# Designing a minibinder against the signal recognition particle 19 kDa protein

The target is the signal recognition particle 19 kDa protein from Thermoprotei.

Target sequence: MNFFPKRILWLSYFDPNIPRRLGRRIPKKSLIRRPRPEEILEACKSLGIKCEINKEKRYPRLWYQESFMITAYYDGKKTELIKSLLKILQNIIRK

Starting minibinder: MIYYVLVAFYKSGKVKFFLYDDKEDVLADARVSYLPDPNVVKLVILKVNSKEAEIYRKLIELQ

Co-folded model of the target and the binder:
């Protein structure tokens, strides 16, 4: 298992229903809904990377209470990780 | 290239290391995961170069 740089992501990065100022990091129409935590873990498995989600940890100053912290161990740019996860999530969350 | 090492000191005497290459990530993890932890007595964040980061990476694999 690689213990390369620890990446901090938030579930809100992948929420198409919020504006970028509230944390969205994907194009608005790239997903039809916010992924479930289980779907994030499935996408990580498909990439062969270790991810963890902590439902007790929230993104500060966000209005909704379940913006979970995602820890990922990934040797590459964070923007590349987000794009790779999005591509798999689009297959998991069809239509 | 610049990396960041978070060093967490625990009440038990244990010391743990975590490696990041993004300043916002180390600050977010420190604030959310370790500052609220009642077992953590001290946190240190180090800026390190790639050569130093490789040493810490090996230490992290051992912990």
């Amino acid at each position: 298992m690689n213990f390369f740089p620890k990446r901090i992501l938030w579930l809100s990065y992948f929420d198409p229903n919020i504006p970028r100022r509230l944390g969205r990091r994907i194009p608005k129409k790239s997903l039809i809904r916010r992924p479930r935590p289980e779907e994030i873990l499935e996408a990580c498995k498909s990439l062969g990377i270790k991810c963890e989600i902590n439902k007790e940890k929230r993104y500060p100053r966000l209005w909704y209470q379940e913006s979970f912290m995602i820890t990922a161990y990934y040797d590459g740019k964070k923007t590349e990780l987000i794009k790779s996860l999005l591509k798999i999530l689009q297959n998991i969350i069809r239509k | 290239m610049i990396y960041y090492v978070l060093v967490a000191f625990y009440k038990s005497g244990k010391v743990k290391f975590f490696l990041y290459d993004d300043k916002e990530d180390v600050l977010a993890d420190a604030r959310v995961s370790y500052l609220p932890d009642p077992n953590v007595v001290k946190l240190v964040i180090l800026k390190v170069n790639s050569k130093e980061a490789e040493i810490y990476r090996k230490l992290i694999e051992l912990q």

Every structure and outcome here comes from computation, with nothing measured in the lab.

## Helix 1 and its neighbors

Following L19->I/D25->N/R31->K, the binder is predicted to hold the target far less tightly than the starting design. Originally, L19 on the binder's strand 2 makes a backbone hydrogen bond with target K6, while R31 on helix 1 has no steady partner. D25, also on helix 1, rests against target R7 and I8, hydrogen bonds to the I8 backbone and forms a salt bridge with K78.

The variant has no reliable docked position. Losing the charge of D25 is a plausible cause, but the three mutations cannot be separated. The starting design remains the current lead.

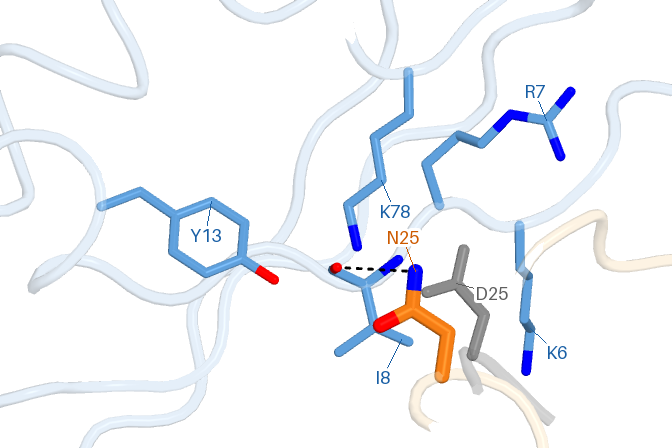
D25->N near target K6, R7, I8 and K78, with the old side chain in gray, the new one in orange and target residues in blue. Each close-up shows one of several predicted models, with close polar atoms joined by dashes; a bond that most other predictions lack is treated as absent in the text.

The model suggests that D25->P alone leaves affinity far lower than before. Proline can supply neither the salt bridge to target K78 nor the side-chain hydrogen bond to I8, and it can distort a helix. No convincing complex emerges. Both variants that remove this aspartate fare badly, which points to D25 as an anchor, and it stays.

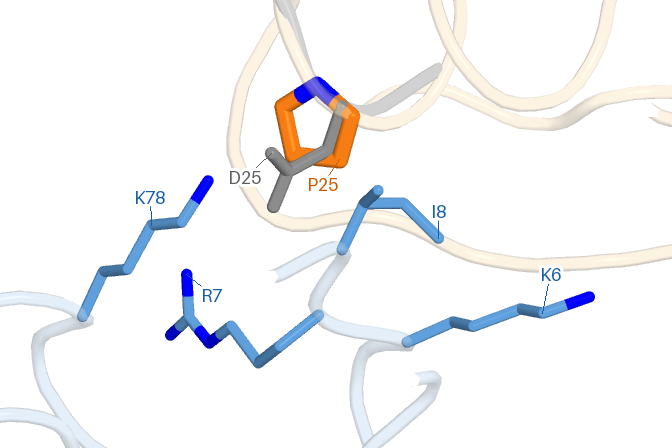
D25->P laid onto the earlier design's pose, beside target K6, R7, I8 and K78.

With S33->D, further along helix 1, the binder is expected to bind much more weakly than the current lead. The serine only grazes target K57 and M69. Aspartate might seem a good partner for that lysine, but the model finds no dependable way to dock the variant. A charge beside the greasy methionine may be costly, or the spot may need something small.

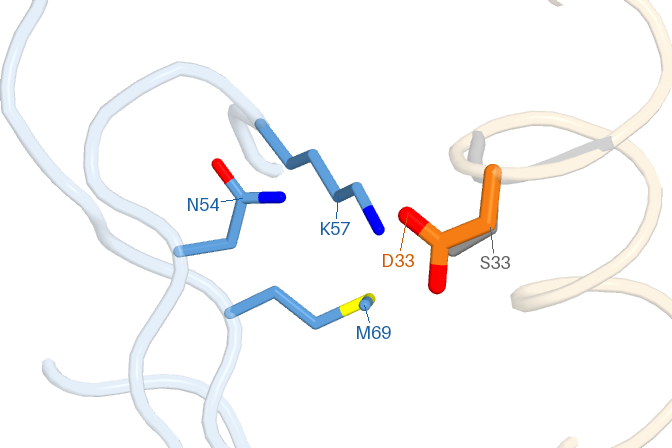
S33->D laid onto the earlier design's pose, near target N54, K57 and M69.

The S33->F variant's engagement with the target likely fades sharply. Phenylalanine offers target M69 a nonpolar partner, yet the binding mode is again uncertain. Since an acid and an aromatic ring both do poorly, limited room is a simpler inference than charge alone. The binder keeps S33.

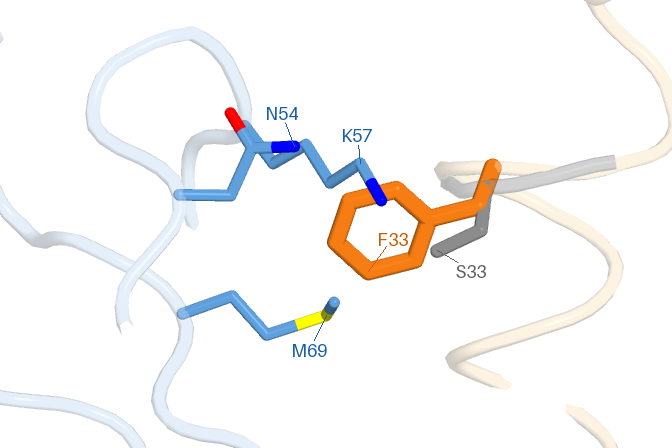
S33->F laid onto the earlier design's pose, near target N54, K57 and M69.

Following D29->Q, predicted binding is weaker than for the current lead. From helix 1, D29 forms a salt bridge with target K6 and sits against I8. Glutamine is longer and neutral, so it cannot reproduce that charge pair, and the variant has no well-defined placement. This stretch of the target seems to want a second acid, and D29 is retained.

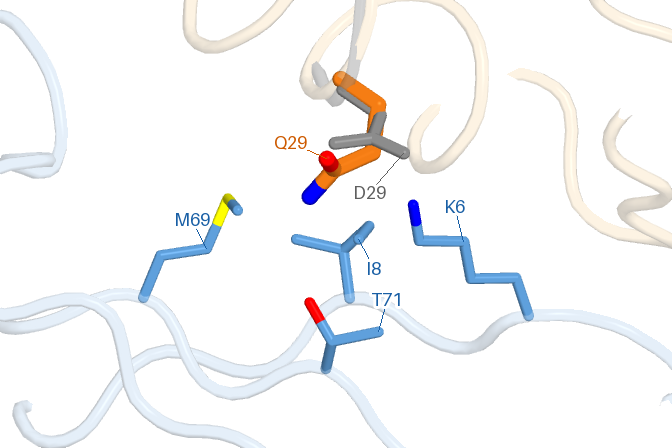
D29->Q with target K6, I8, M69 and T71.

## Helix 2 and the loops

The model suggests that R57->Y raises affinity. On the binder's helix 2, the arginine only brushes target F3 and P5, whereas tyrosine settles against F3, a natural partner for an aromatic ring. Contacts also appear elsewhere: binder F18 meets target K6, binder R31 forms a salt bridge with target E56, and binder V32 leans on that same glutamate. The gain may therefore reflect better seating of the whole binder. This variant becomes the current lead.

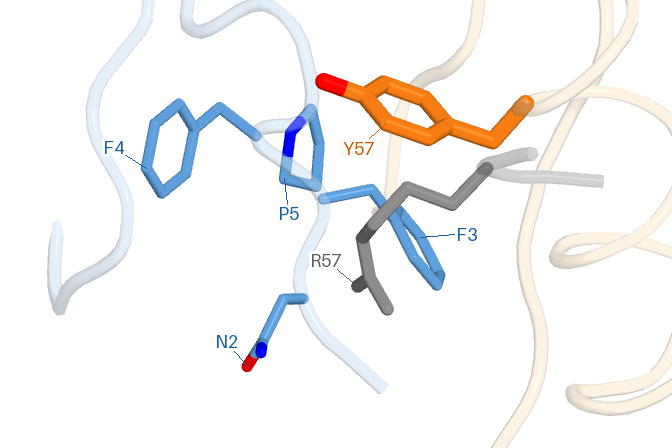
R57->Y alongside target N2, F3, F4 and P5.

With L35->Y, the binder is expected to bind about as strongly as the current lead. Position 35 lies in a binder loop, and neither leucine nor tyrosine makes a lasting contact with the target. The ring apparently has nothing to work with, and the mutation is not carried forward.

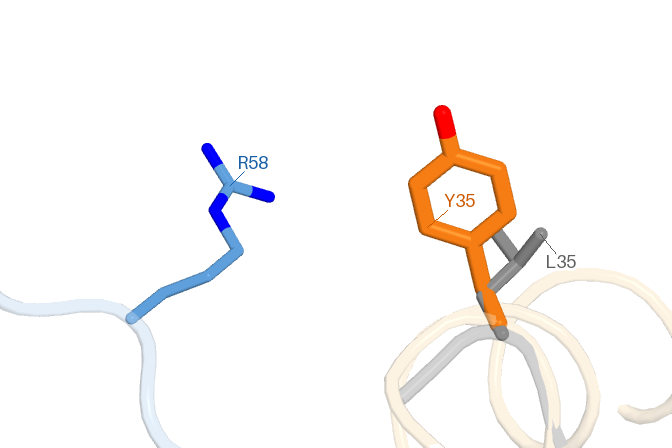
L35->Y with target R58.

The L35->T variant's engagement likely remains steady. Threonine is smaller and more polar than leucine, and it too stays clear of the target. Three quite different side chains give similar predictions, so this position seems to matter little to the interface. L35 stays.

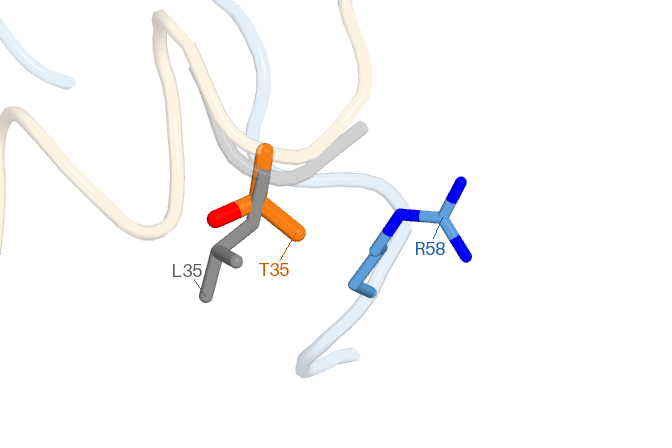
L35->T with target R58.

Following D22->E, the binder is predicted to grip the target more tightly. In the loop between strand 2 and helix 1, the aspartate has no consistent partner. Glutamate carries the same charge one carbon further out, where it forms salt bridges with target R25 and K78 and lies against K78. That extra reach plausibly explains the gain.

The binder also shifts. Its F17 now touches target F3 and makes backbone hydrogen bonds with N2 and F4, while binder Y3 leaves target F3. E22 joins Y57 in the current lead.

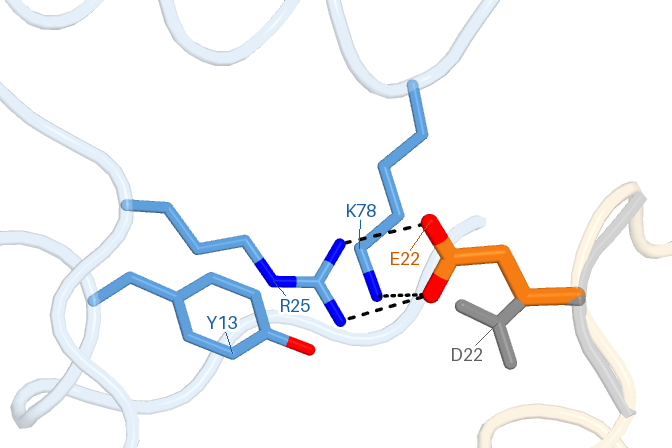
D22->E with target Y13, R25 and K78, the old binder laid onto the new pose.

## Strand 2 and the flanking helices

The model suggests that Y20->R leaves affinity far lower than before. In the current lead, this strand 2 tyrosine lies against target K6. The variant docks differently, with the arginine on target W10 and paired with E56, but also close to the positive R58. Lost packing on K6 and repulsion from R58 may both contribute, and the new salt bridge does not appear to compensate. Y20 is kept.

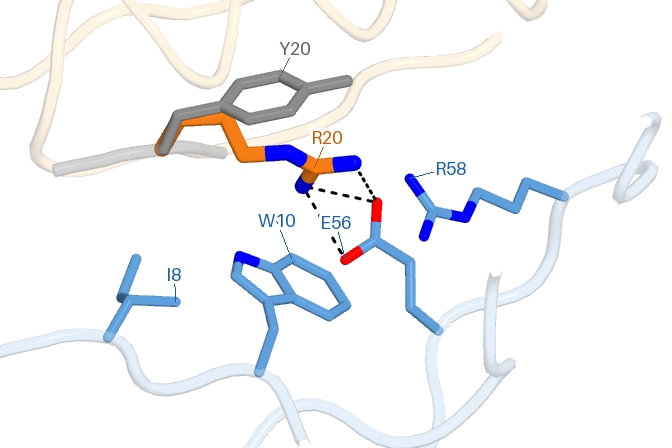
Y20->R with target I8, W10, E56 and R58, the old binder laid onto the new pose.

With E61->M, on helix 2, computed binding is much weaker than for the current lead. Neither side chain makes steady contact with the target in these two designs. The binder nevertheless shifts: its F17 loses hold of target N2, F3 and F4, while its Y3 and E54 move against target F3. The contacts do not explain why this mutation causes the shift or costs so much. The current lead is unchanged.

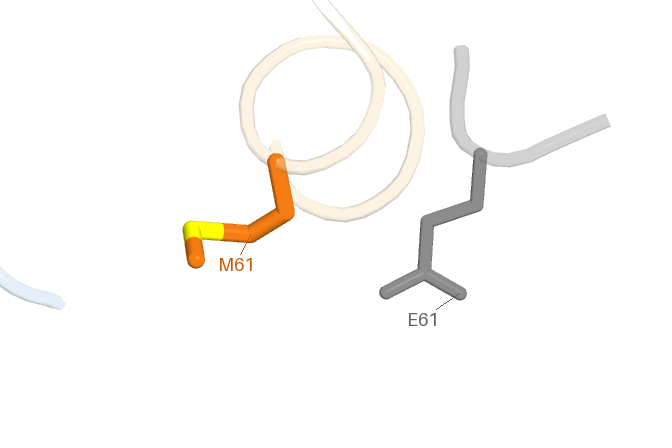
E61->M, with the old binder laid onto the new pose and no target residue close enough to draw.

The L19->N variant's engagement likely fades. In the current lead, L19 packs against target F3, and its backbone hydrogen bonds to F4, K6 and R7. Asparagine preserves those bonds, touches P5 and adds another hydrogen bond to R7, but it gives up F3. Binder Y57 also loses target F3, and binder I60 loses both N2 and F3. Nonpolar packing here seems worth more than an extra polar contact, so leucine stays.

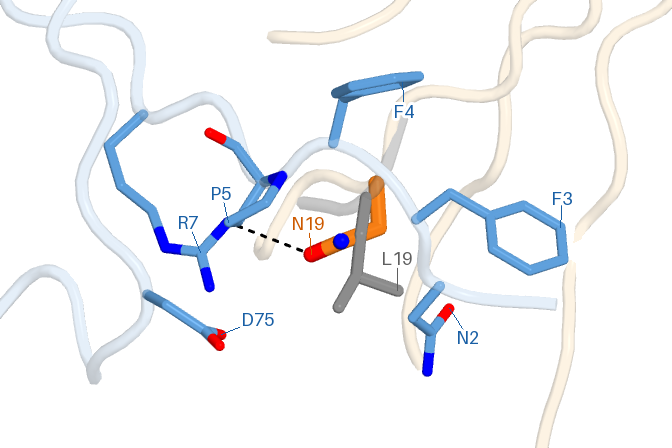
L19->N among target N2, F3, F4, P5, R7 and D75.

Following A28->L, the binder is expected to hold the target far less tightly. This helix 1 alanine makes only glancing contact with target W10 and M69. Leucine suits those neighbors chemically, but the model cannot place the variant with confidence. As at binder position 33, light contact may mean little spare room, and the small residue is retained.

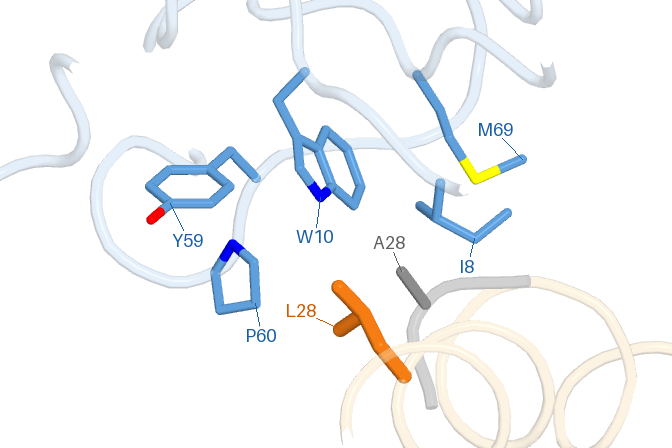
A28->L near target I8, W10, Y59, P60 and M69.

## The loop at positions 21 and 22, and helix 2

The model suggests that E22->R lowers affinity. Reversing the charge removes the salt bridges to target R25 and K78 and puts a positive group close to K78. The binder shifts, losing its F17 contacts with target N2, F3 and F4, while its Y3 meets target F3 and its Y57 meets F4. Together with the aspartate result, this suggests that position 22 needs both negative charge and reach. E22 remains.

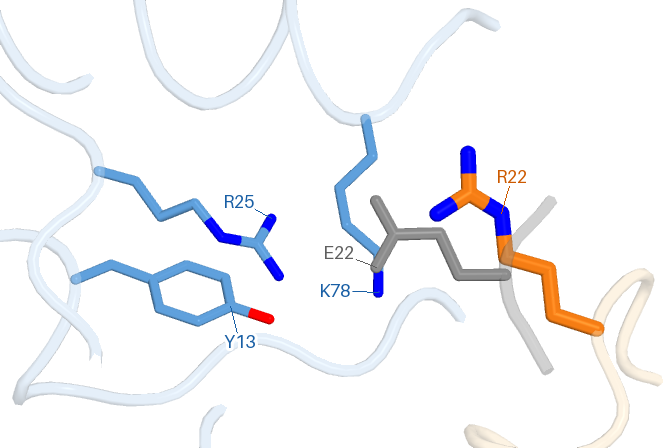
E22->R facing target Y13, R25 and K78.

With D21->E, predicted binding is weaker than for the current lead. Binder D21 rests on target R7, forms a salt bridge with it and hydrogen bonds to the K78 backbone. Glutamate keeps the bridge and adds contact with P5, but loses that hydrogen bond.

Again the binder moves and its F17 lets go, while its Y3 and A53 touch target F3 and its E54 touches M1. The longer acid may fit this spot less well, although no single contact clearly accounts for the decline. The mutation is dropped.

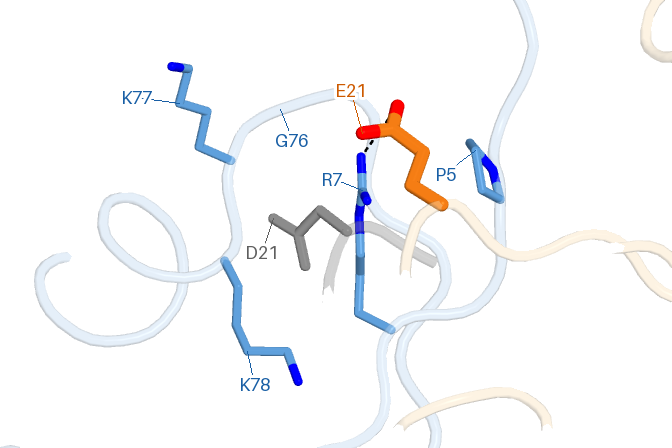
D21->E beside target P5, R7, G76, K77 and K78.

The D21->F/Y57->R/E61->M variant's engagement likely intensifies. Binder F21 gives up the aspartate's salt bridge and hydrogen bond, and instead spreads its ring across target P5, R7 and D75. The restored R57 leaves target F3 to rest on P5 and form a salt bridge with D75. Binder M61 now packs against F3.

In the shifted complex, binder L19 lies against target P5 and binder E22 pairs with target R7. The binder's F17 contacts vanish here too, so they are evidently not essential. One reading is that the side chains trade jobs, with M61 covering F3 and E22 taking over R7. No mutation can be credited alone, especially as E61->M by itself was strongly unfavorable. All three are carried forward.

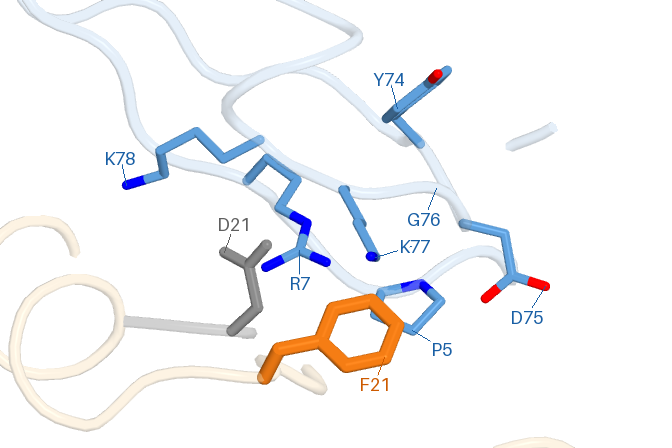
D21->F with target P5, R7, Y74, D75 and K78.

## What this target wants from a binder

That last variant is the best overall, with a confidently modelled interface and far stronger predicted binding than the start. Its net mutations are D21->F/D22->E/E61->M, since position 57 has returned to arginine.

Final minibinder: MIYYVLVAFYKSGKVKFFLYFEKEDVLADARVSYLPDPNVVKLVILKVNSKEAEIYRKLIMLQ

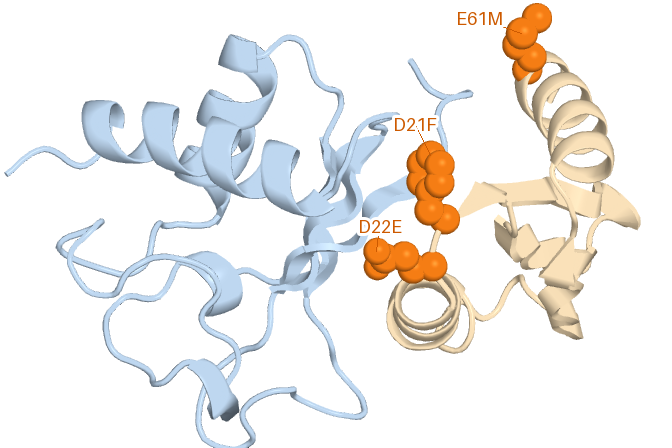
The final complex, with the target in pale blue, the binder in pale orange and side chains that differ from the start as orange spheres.

The predictions favor acids facing the target's basic residues. Binder D25 pairs with target K78 and hydrogen bonds to the I8 backbone, binder D29 pairs with target K6, and the longer E22 reaches target R7 and K78. At the edges the charges reverse, with binder R31 meeting target E56 and binder R57 meeting target D75.

They also favor close packing along the target's N-terminal stretch. Binder L19 pairs its backbone with target K6 and covers P5, while the binder's aromatic F18, Y20 and Y34 gather around K6. Binder F21 on target P5 and R7, and binder M61 on target F3, are supported only in combination with R57. Binder V32 adds packing on target E56 and M69.

The changes the predictions discourage are removing the acids at binder positions 25 and 29, putting arginine at 20 or 22, making 19 polar, lengthening the acid at 21, and enlarging the small residues at 28 and 33. Binder position 35, by contrast, tolerates both substitutions tried.